Side-chain substitutions in a minibinder against UPF0102 protein PP_1324

The target is UPF0102 protein PP_1324: MMAAASPTRAGQAAETQALEYLQGQGLQLLARNWRCKGGELDLVMLDADTVVFVEVRYRLHAGFGGALDSIDGRKQKRLVLAATLFLQKEAHWGNYPCRFDVVALQGSHHAGRPLQWLKNAFEC

The starting binder has 64 residues: MLRYRQRLDLEKTEDGIIIYLYLRYEDEDGDKFIQKVKTYYFDKNGNLLSDKTEYPGKFVKRRR

Co-folded model of the target and the binder:
């Protein structure tokens, strides 16, 4: 049941919850768990005419922290690289403007807390 | 100021790649200006070598 060496069940569930939330907000899924040398993109969504790279963050407990407020500089650089390579490989989207968002989720399994969606999480 | 949009461009070099993250502004006439450019220098293996941030000018007009 659990002993699996995969990321975490909570992390994968959080990612799915973020995806379903964003789709309910009208965004279209373009890619999920897209990987390249040097980086990974959790969710790539389309919001009207803008490609949105979404980083999903999950914290088990409700402490105030960086999961909601920031992406550190090393992570930002890896996301920029991955996003650029995505746009180069996926030519249909290559000329679209883009942005980087964070969706943060917290709580154990059914804490009843809503997720938080931070648009333009960096370089706005 | 409402029309800020970000774009990514890539330039391949002999030593790696350069990625430009532009923050662009579009005025009422549709003219595009670059407010901020963040430039990332990566080696051939994808390792970040350096980066810099430049502000070419508030609402710098690209059209001549």

The site combines a helical face of the target, running from Gln76 to Gln88, with a strand bearing Cys98 and Phe100 and several nearby loops. The binder's first strand lies along this target strand, with a backbone hydrogen bond between binder Gln6 and target Cys98, while side chains from several binder strands cover the helix. All structures and binding changes described here are computed predictions, not experimental observations. Each round is compared with the baseline, the best design up to that point.

Round 1. Binder aspartate 51 is changed to glutamate, and predicted affinity stays flat. Either side chain reaches from the fourth strand to form a salt bridge with target Lys77. Glutamate adds a methylene group but keeps the charge, and the flexible lysine appears to accommodate both lengths. The baseline retains Asp51.

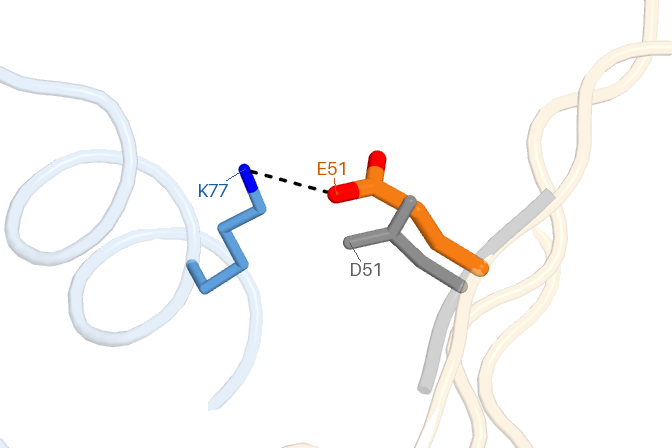
Binder aspartate 51 to glutamate, with the old side chain in gray, the new one in orange and target Lys77 in blue. Dashes in these pictures mark polar contacts in a single prediction; only those that persist from model to model count as bonds in the text.

Round 2. Changing leucine 8 to alanine and leucine 23 to arginine makes predicted binding weaker. On the first strand, Leu8 nestles among target Ala83, Thr84, Leu87, Cys98 and Phe100, whereas Leu23 on the second only grazes target Glu123. The variant cannot be placed reliably on the target. Alanine would leave a largely hydrophobic pocket underfilled, a plausible cause, but the arginine may also contribute. Neither substitution is kept.

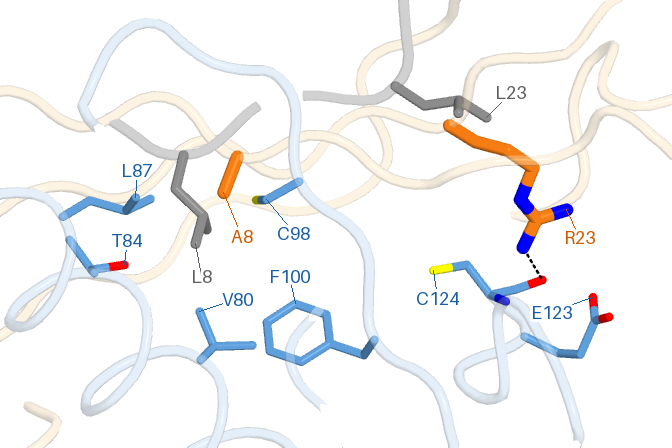
Leucine 8 to alanine and leucine 23 to arginine, with target residues including Leu87, Cys98, Phe100 and Glu123.

Round 3. After tyrosine 40 is changed to serine, modelled binding is worse than that of the baseline. The tyrosine projects from the third strand and rests against target Lys77 and Val80. No dependable complex emerges for the variant, but serine is probably too short and polar to cover the valine and the lysine's hydrocarbon stem as a ring does. Tyr40 stays.

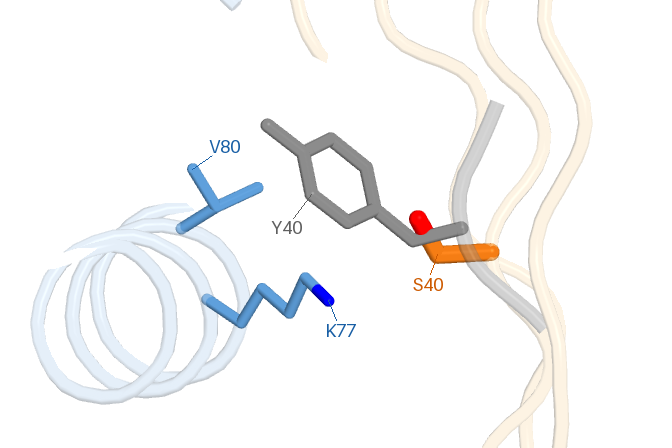
Tyrosine 40 to serine, beside target Lys77 and Val80.

Round 4. Changing leucine 48 to phenylalanine appears to leave computed affinity higher. This loop position lies against target Lys77 before and after, and the broad, flat ring may cover the lysine's methylene groups more fully. The gain comes even though binder Arg7 loses its packing against target Pro97. The Phe48 variant becomes the baseline.

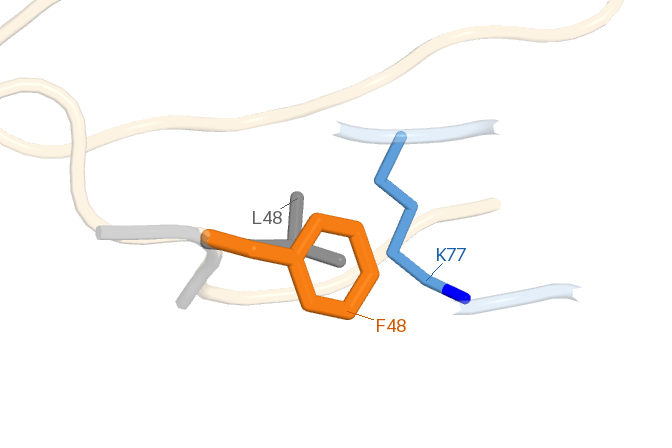
Leucine 48 to phenylalanine, beside target Lys77.

Round 5. If lysine 12 is changed to leucine, the target is expected to find the binder a looser partner. Neither residue at this first-strand position makes a lasting contact with the target, so the contacts do not explain the loss. Lys12 is retained.

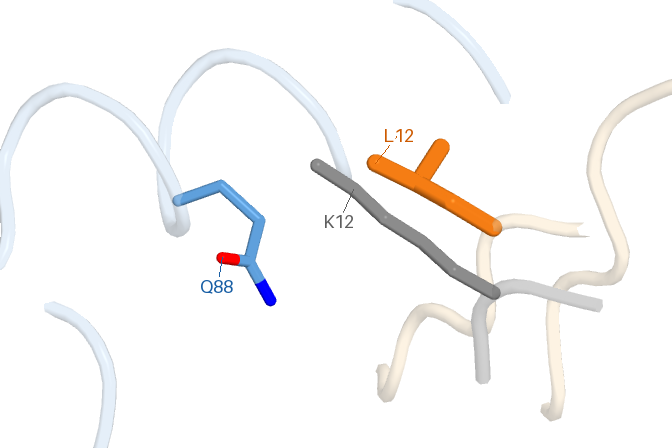
Lysine 12 to leucine, shown with target Gln88.

Round 6. Leucine 8 is changed to isoleucine, and predicted affinity goes down. In the baseline, the leucine meets target Ala83, Leu87, Cys98 and Phe100. Isoleucine keeps the last three but trades Ala83 for Thr84. The two residues are isomers of similar hydrophobicity, so the pocket seems sensitive to shape, with a branch next to the backbone fitting less well. Leu8 stays.

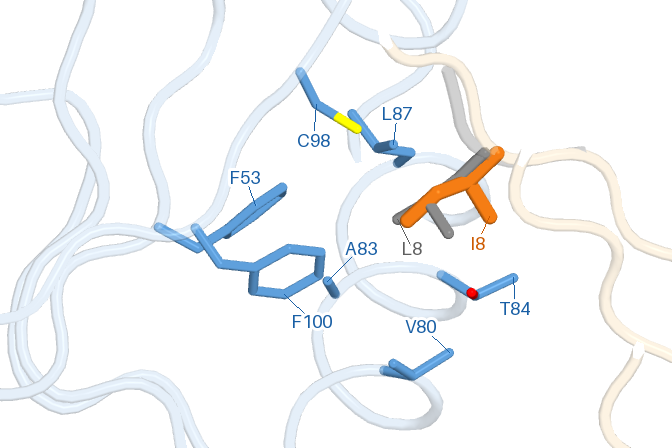
Leucine 8 to isoleucine, among target residues including Ala83, Thr84, Leu87, Cys98 and Phe100.

Round 7. Changing phenylalanine 42 to tryptophan and aspartate 51 to serine makes modelled binding far weaker. Phe42 on the third strand sits against target Leu81, while Asp51 only brushes target Lys77 in this baseline. The variant has no trustworthy bound arrangement. The larger ring may crowd the helix, and serine removes a negative charge near the lysine, but this round cannot separate the two effects. Both are set aside.

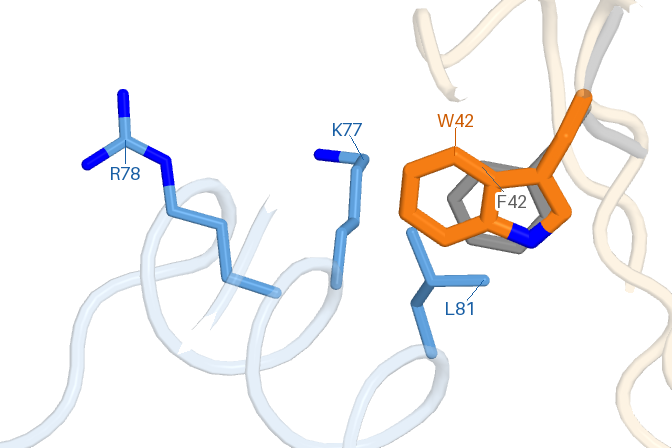
Phenylalanine 42 to tryptophan, with target Lys77, Arg78 and Leu81.

Round 8. With isoleucine 19 changed to tyrosine, predicted binding is far worse than that of the baseline. Ile19 extends from the second strand onto target Val80, Leu81 and Thr84, in the middle of the helical face. The variant's position on the target is uncertain. A long aromatic side chain with a polar tip probably cannot reproduce the fit of the compact isoleucine, which is retained.

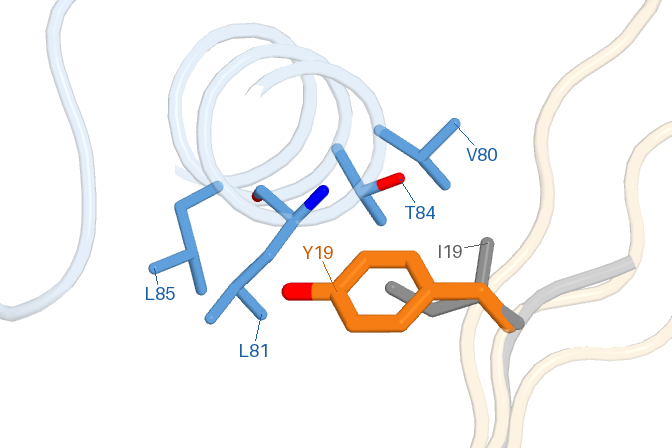
Isoleucine 19 to tyrosine, with the variant laid onto the earlier design's pose beside target Val80, Leu81, Thr84 and Leu85.

Round 9. Changing lysine 12 to histidine and lysine 38 to tryptophan seems to leave computed affinity lower. His12 just reaches target Gln88. On the third strand, Trp38 gives up the lysine's hydrogen bond to target Gln76 and leans on target Phe122 instead. Binder Gln6, Leu21 and Leu23 also gain packing against target Arg99, Phe122 and Glu123, respectively. Added contacts therefore need not improve a design. The lost hydrogen bond or either lost charge may outweigh them, and both lysines stay.

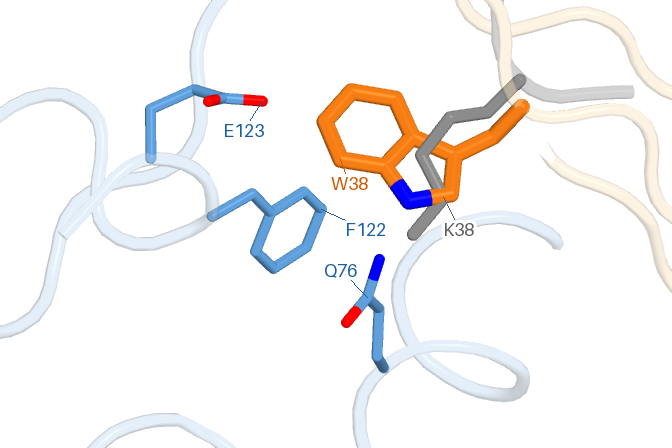
Lysine 38 to tryptophan, with target Gln76, Phe122 and Glu123.

Round 10. If isoleucine 19 is changed to leucine, the binder is predicted to be a far looser partner. The isoleucine's fit against target Val80, Leu81 and Thr84 gives way to a complex that cannot be modelled with confidence. Leucine is the same size, so bulk alone cannot explain both this result and that of tyrosine. Both replacements lack isoleucine's branch at the beta carbon, which may support the strand and match the helix surface. Ile19 remains.

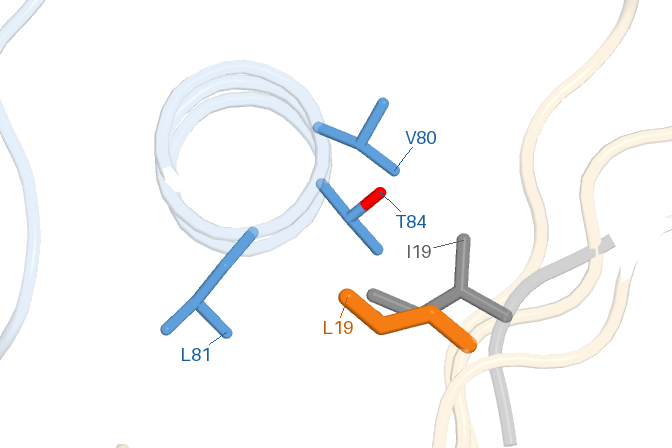
Isoleucine 19 to leucine, with target Val80, Leu81 and Thr84.

Round 11. Isoleucine 19 to leucine is combined with lysine 38 to arginine, and predicted affinity drops steeply. Arginine preserves the positive charge, but without a reliable complex it is unclear whether the hydrogen bond to target Gln76 survives. Leu19 alone is enough for a large loss, and Arg38 does not rescue it. The baseline is unchanged.

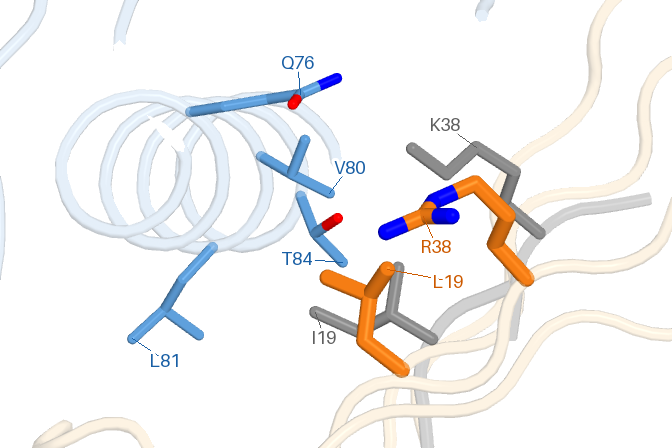
Isoleucine 19 to leucine and lysine 38 to arginine, with target Gln76, Val80, Leu81 and Thr84.

Round 12. Changing leucine 21 to isoleucine and phenylalanine 42 to tryptophan makes computed binding weaker. On the second strand, Leu21 has only a glancing contact with target Phe122, whereas Ile21 settles against target Val80 and Cys124. Trp42 keeps the contact with target Leu81 and adds Lys77. These contacts offer no clear reason for the loss. Both variants containing Trp42 fare poorly, which casts suspicion on its bulk, although it is never tested alone. Neither substitution is kept.

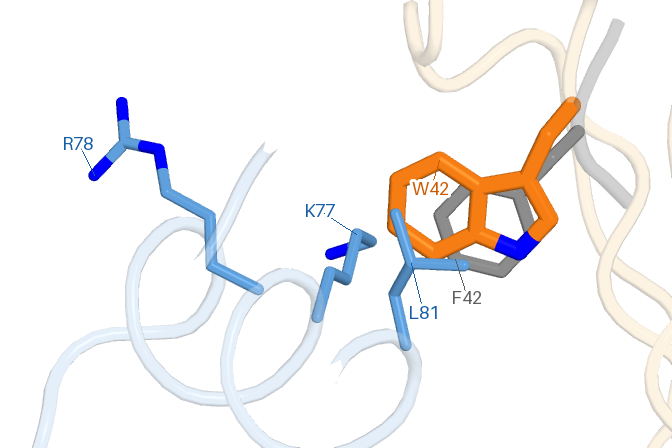
Phenylalanine 42 to tryptophan, beside target Lys77, Arg78 and Leu81.

Round 13. After lysine 12 is changed to aspartate, modelled binding is worse than that of the baseline. Again, neither side chain holds a steady contact with the target. Every replacement tried here removes a full positive charge, so longer-range electrostatics or an effect on the binder's own fold is conceivable, but the contacts establish neither. Lys12 stays.

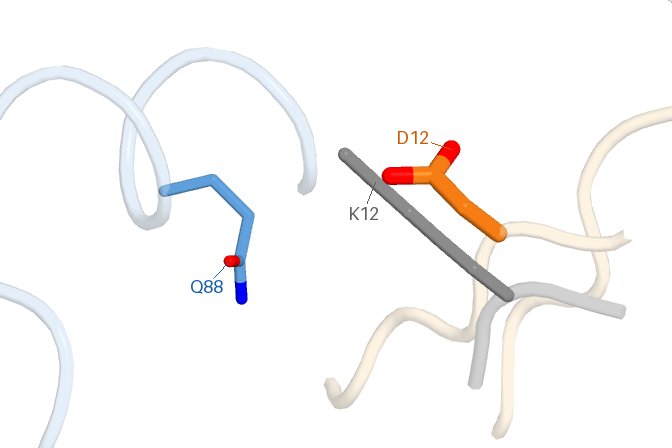
Lysine 12 to aspartate, shown with target Gln88.

Round 14. Changing arginine 24 to tyrosine appears to leave predicted affinity far higher. The second-strand arginine has no persistent partner on the target, and the tyrosine only skims target Pro97. Elsewhere, however, binder Arg3 gains a salt bridge to target Asp49, binder Arg5 a hydrogen bond to target Thr50, and binder Leu21 firmer packing against target Phe122. The benefit may thus be indirect: tyrosine suits a beta strand and could help seat the sheet. Tyr24 joins Phe48 in the baseline.

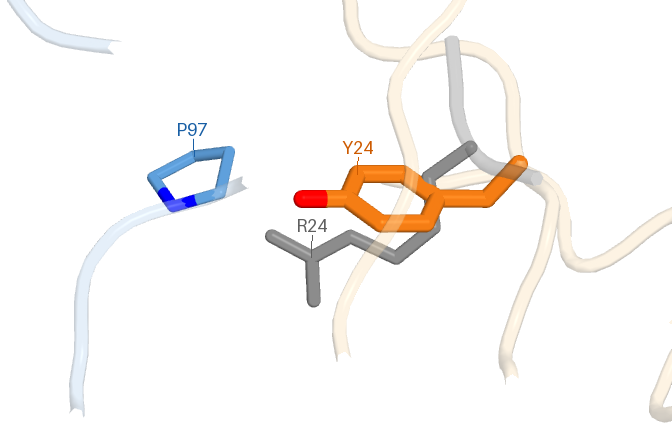
Arginine 24 to tyrosine, beside target Pro97.

Round 15. If asparagine 45 is changed to aspartate and glycine 46 to leucine, the target is expected to find the binder a tighter partner. The original loop residues make only faint contact, Asn45 with target Lys37 and Gly46 with target Leu81. Now Asp45 forms a salt bridge with Lys37, and Leu46 lies against both Lys37 and Leu81. Charge pairing and added nonpolar surface are both plausible contributors, though their shares are unknown. Both substitutions enter the baseline.

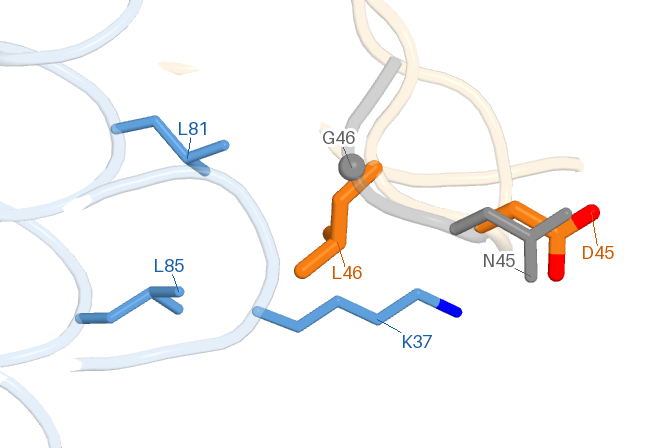
Asparagine 45 to aspartate and glycine 46 to leucine, with target Lys37, Leu81 and Leu85.

Round 16. Aspartate 51 is changed to asparagine, and predicted affinity holds level. Both residues merely brush target Lys77, suggesting that the charge matters little in this baseline. Meanwhile, binder Lys38 exchanges its hydrogen bond to target Gln76 for a salt bridge to target Glu123, possibly an even trade. Asp51 is kept.

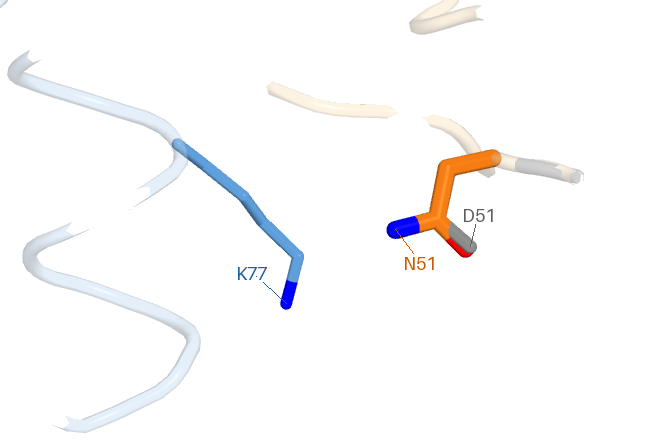
Aspartate 51 to asparagine, beside target Lys77.

Round 17. Changing isoleucine 17 to leucine and phenylalanine 42 to tyrosine makes little difference to modelled binding. Position 17, on the second strand, touches target Leu81 only lightly with either residue. Tyr42 preserves the ring's packing against Leu81 and adds a hydrogen bond to the backbone of target Lys77. That bond may only repay the cost of removing water from the hydroxyl, or the two substitutions may offset each other. Neither is carried forward.

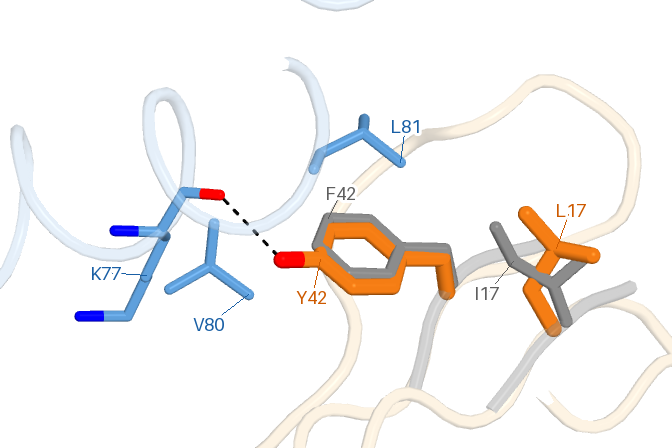
Isoleucine 17 to leucine and phenylalanine 42 to tyrosine, with target Lys77, Val80 and Leu81.

Round 18. With arginine 3 changed to leucine, predicted binding is on par with that of the baseline. This first-strand position loses its salt bridge to target Asp49 and finds no new partner, and binder Arg5 loses its hydrogen bond to target Thr50. Both interactions arrived with Tyr24, so they are unlikely to be the main source of its benefit. The baseline keeps Arg3.

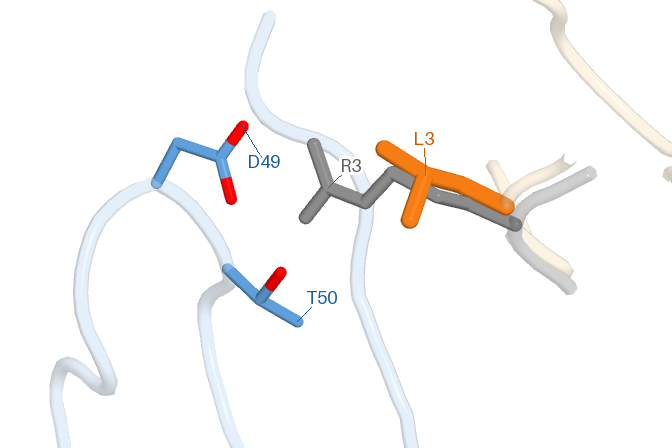
Arginine 3 to leucine, with target Asp49 and Thr50.

The best design is that of round 15, which combines leucine 48 to phenylalanine, arginine 24 to tyrosine, asparagine 45 to aspartate and glycine 46 to leucine. Its interface is modelled with confidence, and it is predicted to bind far better than the starting binder.

Its sequence is: MLRYRQRLDLEKTEDGIIIYLYLYYEDEDGDKFIQKVKTYYFDKDLNFLSDKTEYPGKFVKRRR

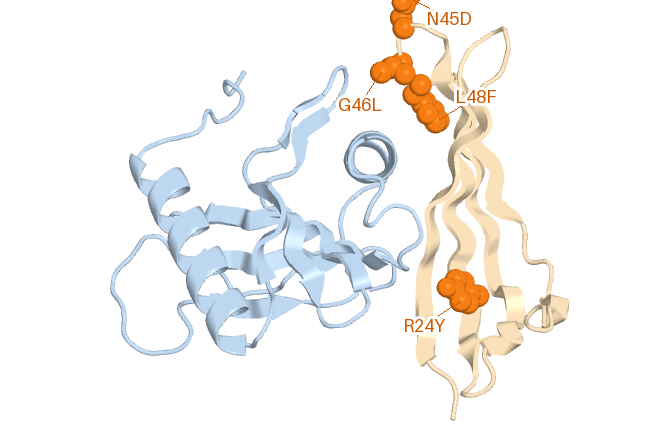
The whole final complex, with the target in pale blue, the binder in pale orange and the side chains that differ from the start as orange spheres.

Against this target, the predictions favor a binder that pairs its first strand with target Cys98 and covers the helix with closely fitted nonpolar side chains. The central binder positions are Leu8, in the pocket between target helix and strand, and Ile19, against target Val80, Leu81 and Thr84. Around them, single aromatic rings at binder positions 40, 42 and 48 cover target Lys77, Val80 and Leu81. At the edges, the predictions favor Asp45 together with Leu46 near target Lys37, and strongly favor Tyr24 near target Pro97 despite its slight direct contact.

They disfavor replacing Leu8 or Ile19 even with an isomer, putting tyrosine at position 19, shrinking Tyr40 to serine and replacing Lys12. Tryptophan at binder position 38 or 42 is suspect, though only on the evidence of paired substitutions. Binder positions 3 and 51 are more forgiving, and the single substitutions tried there leave predicted binding about where it was.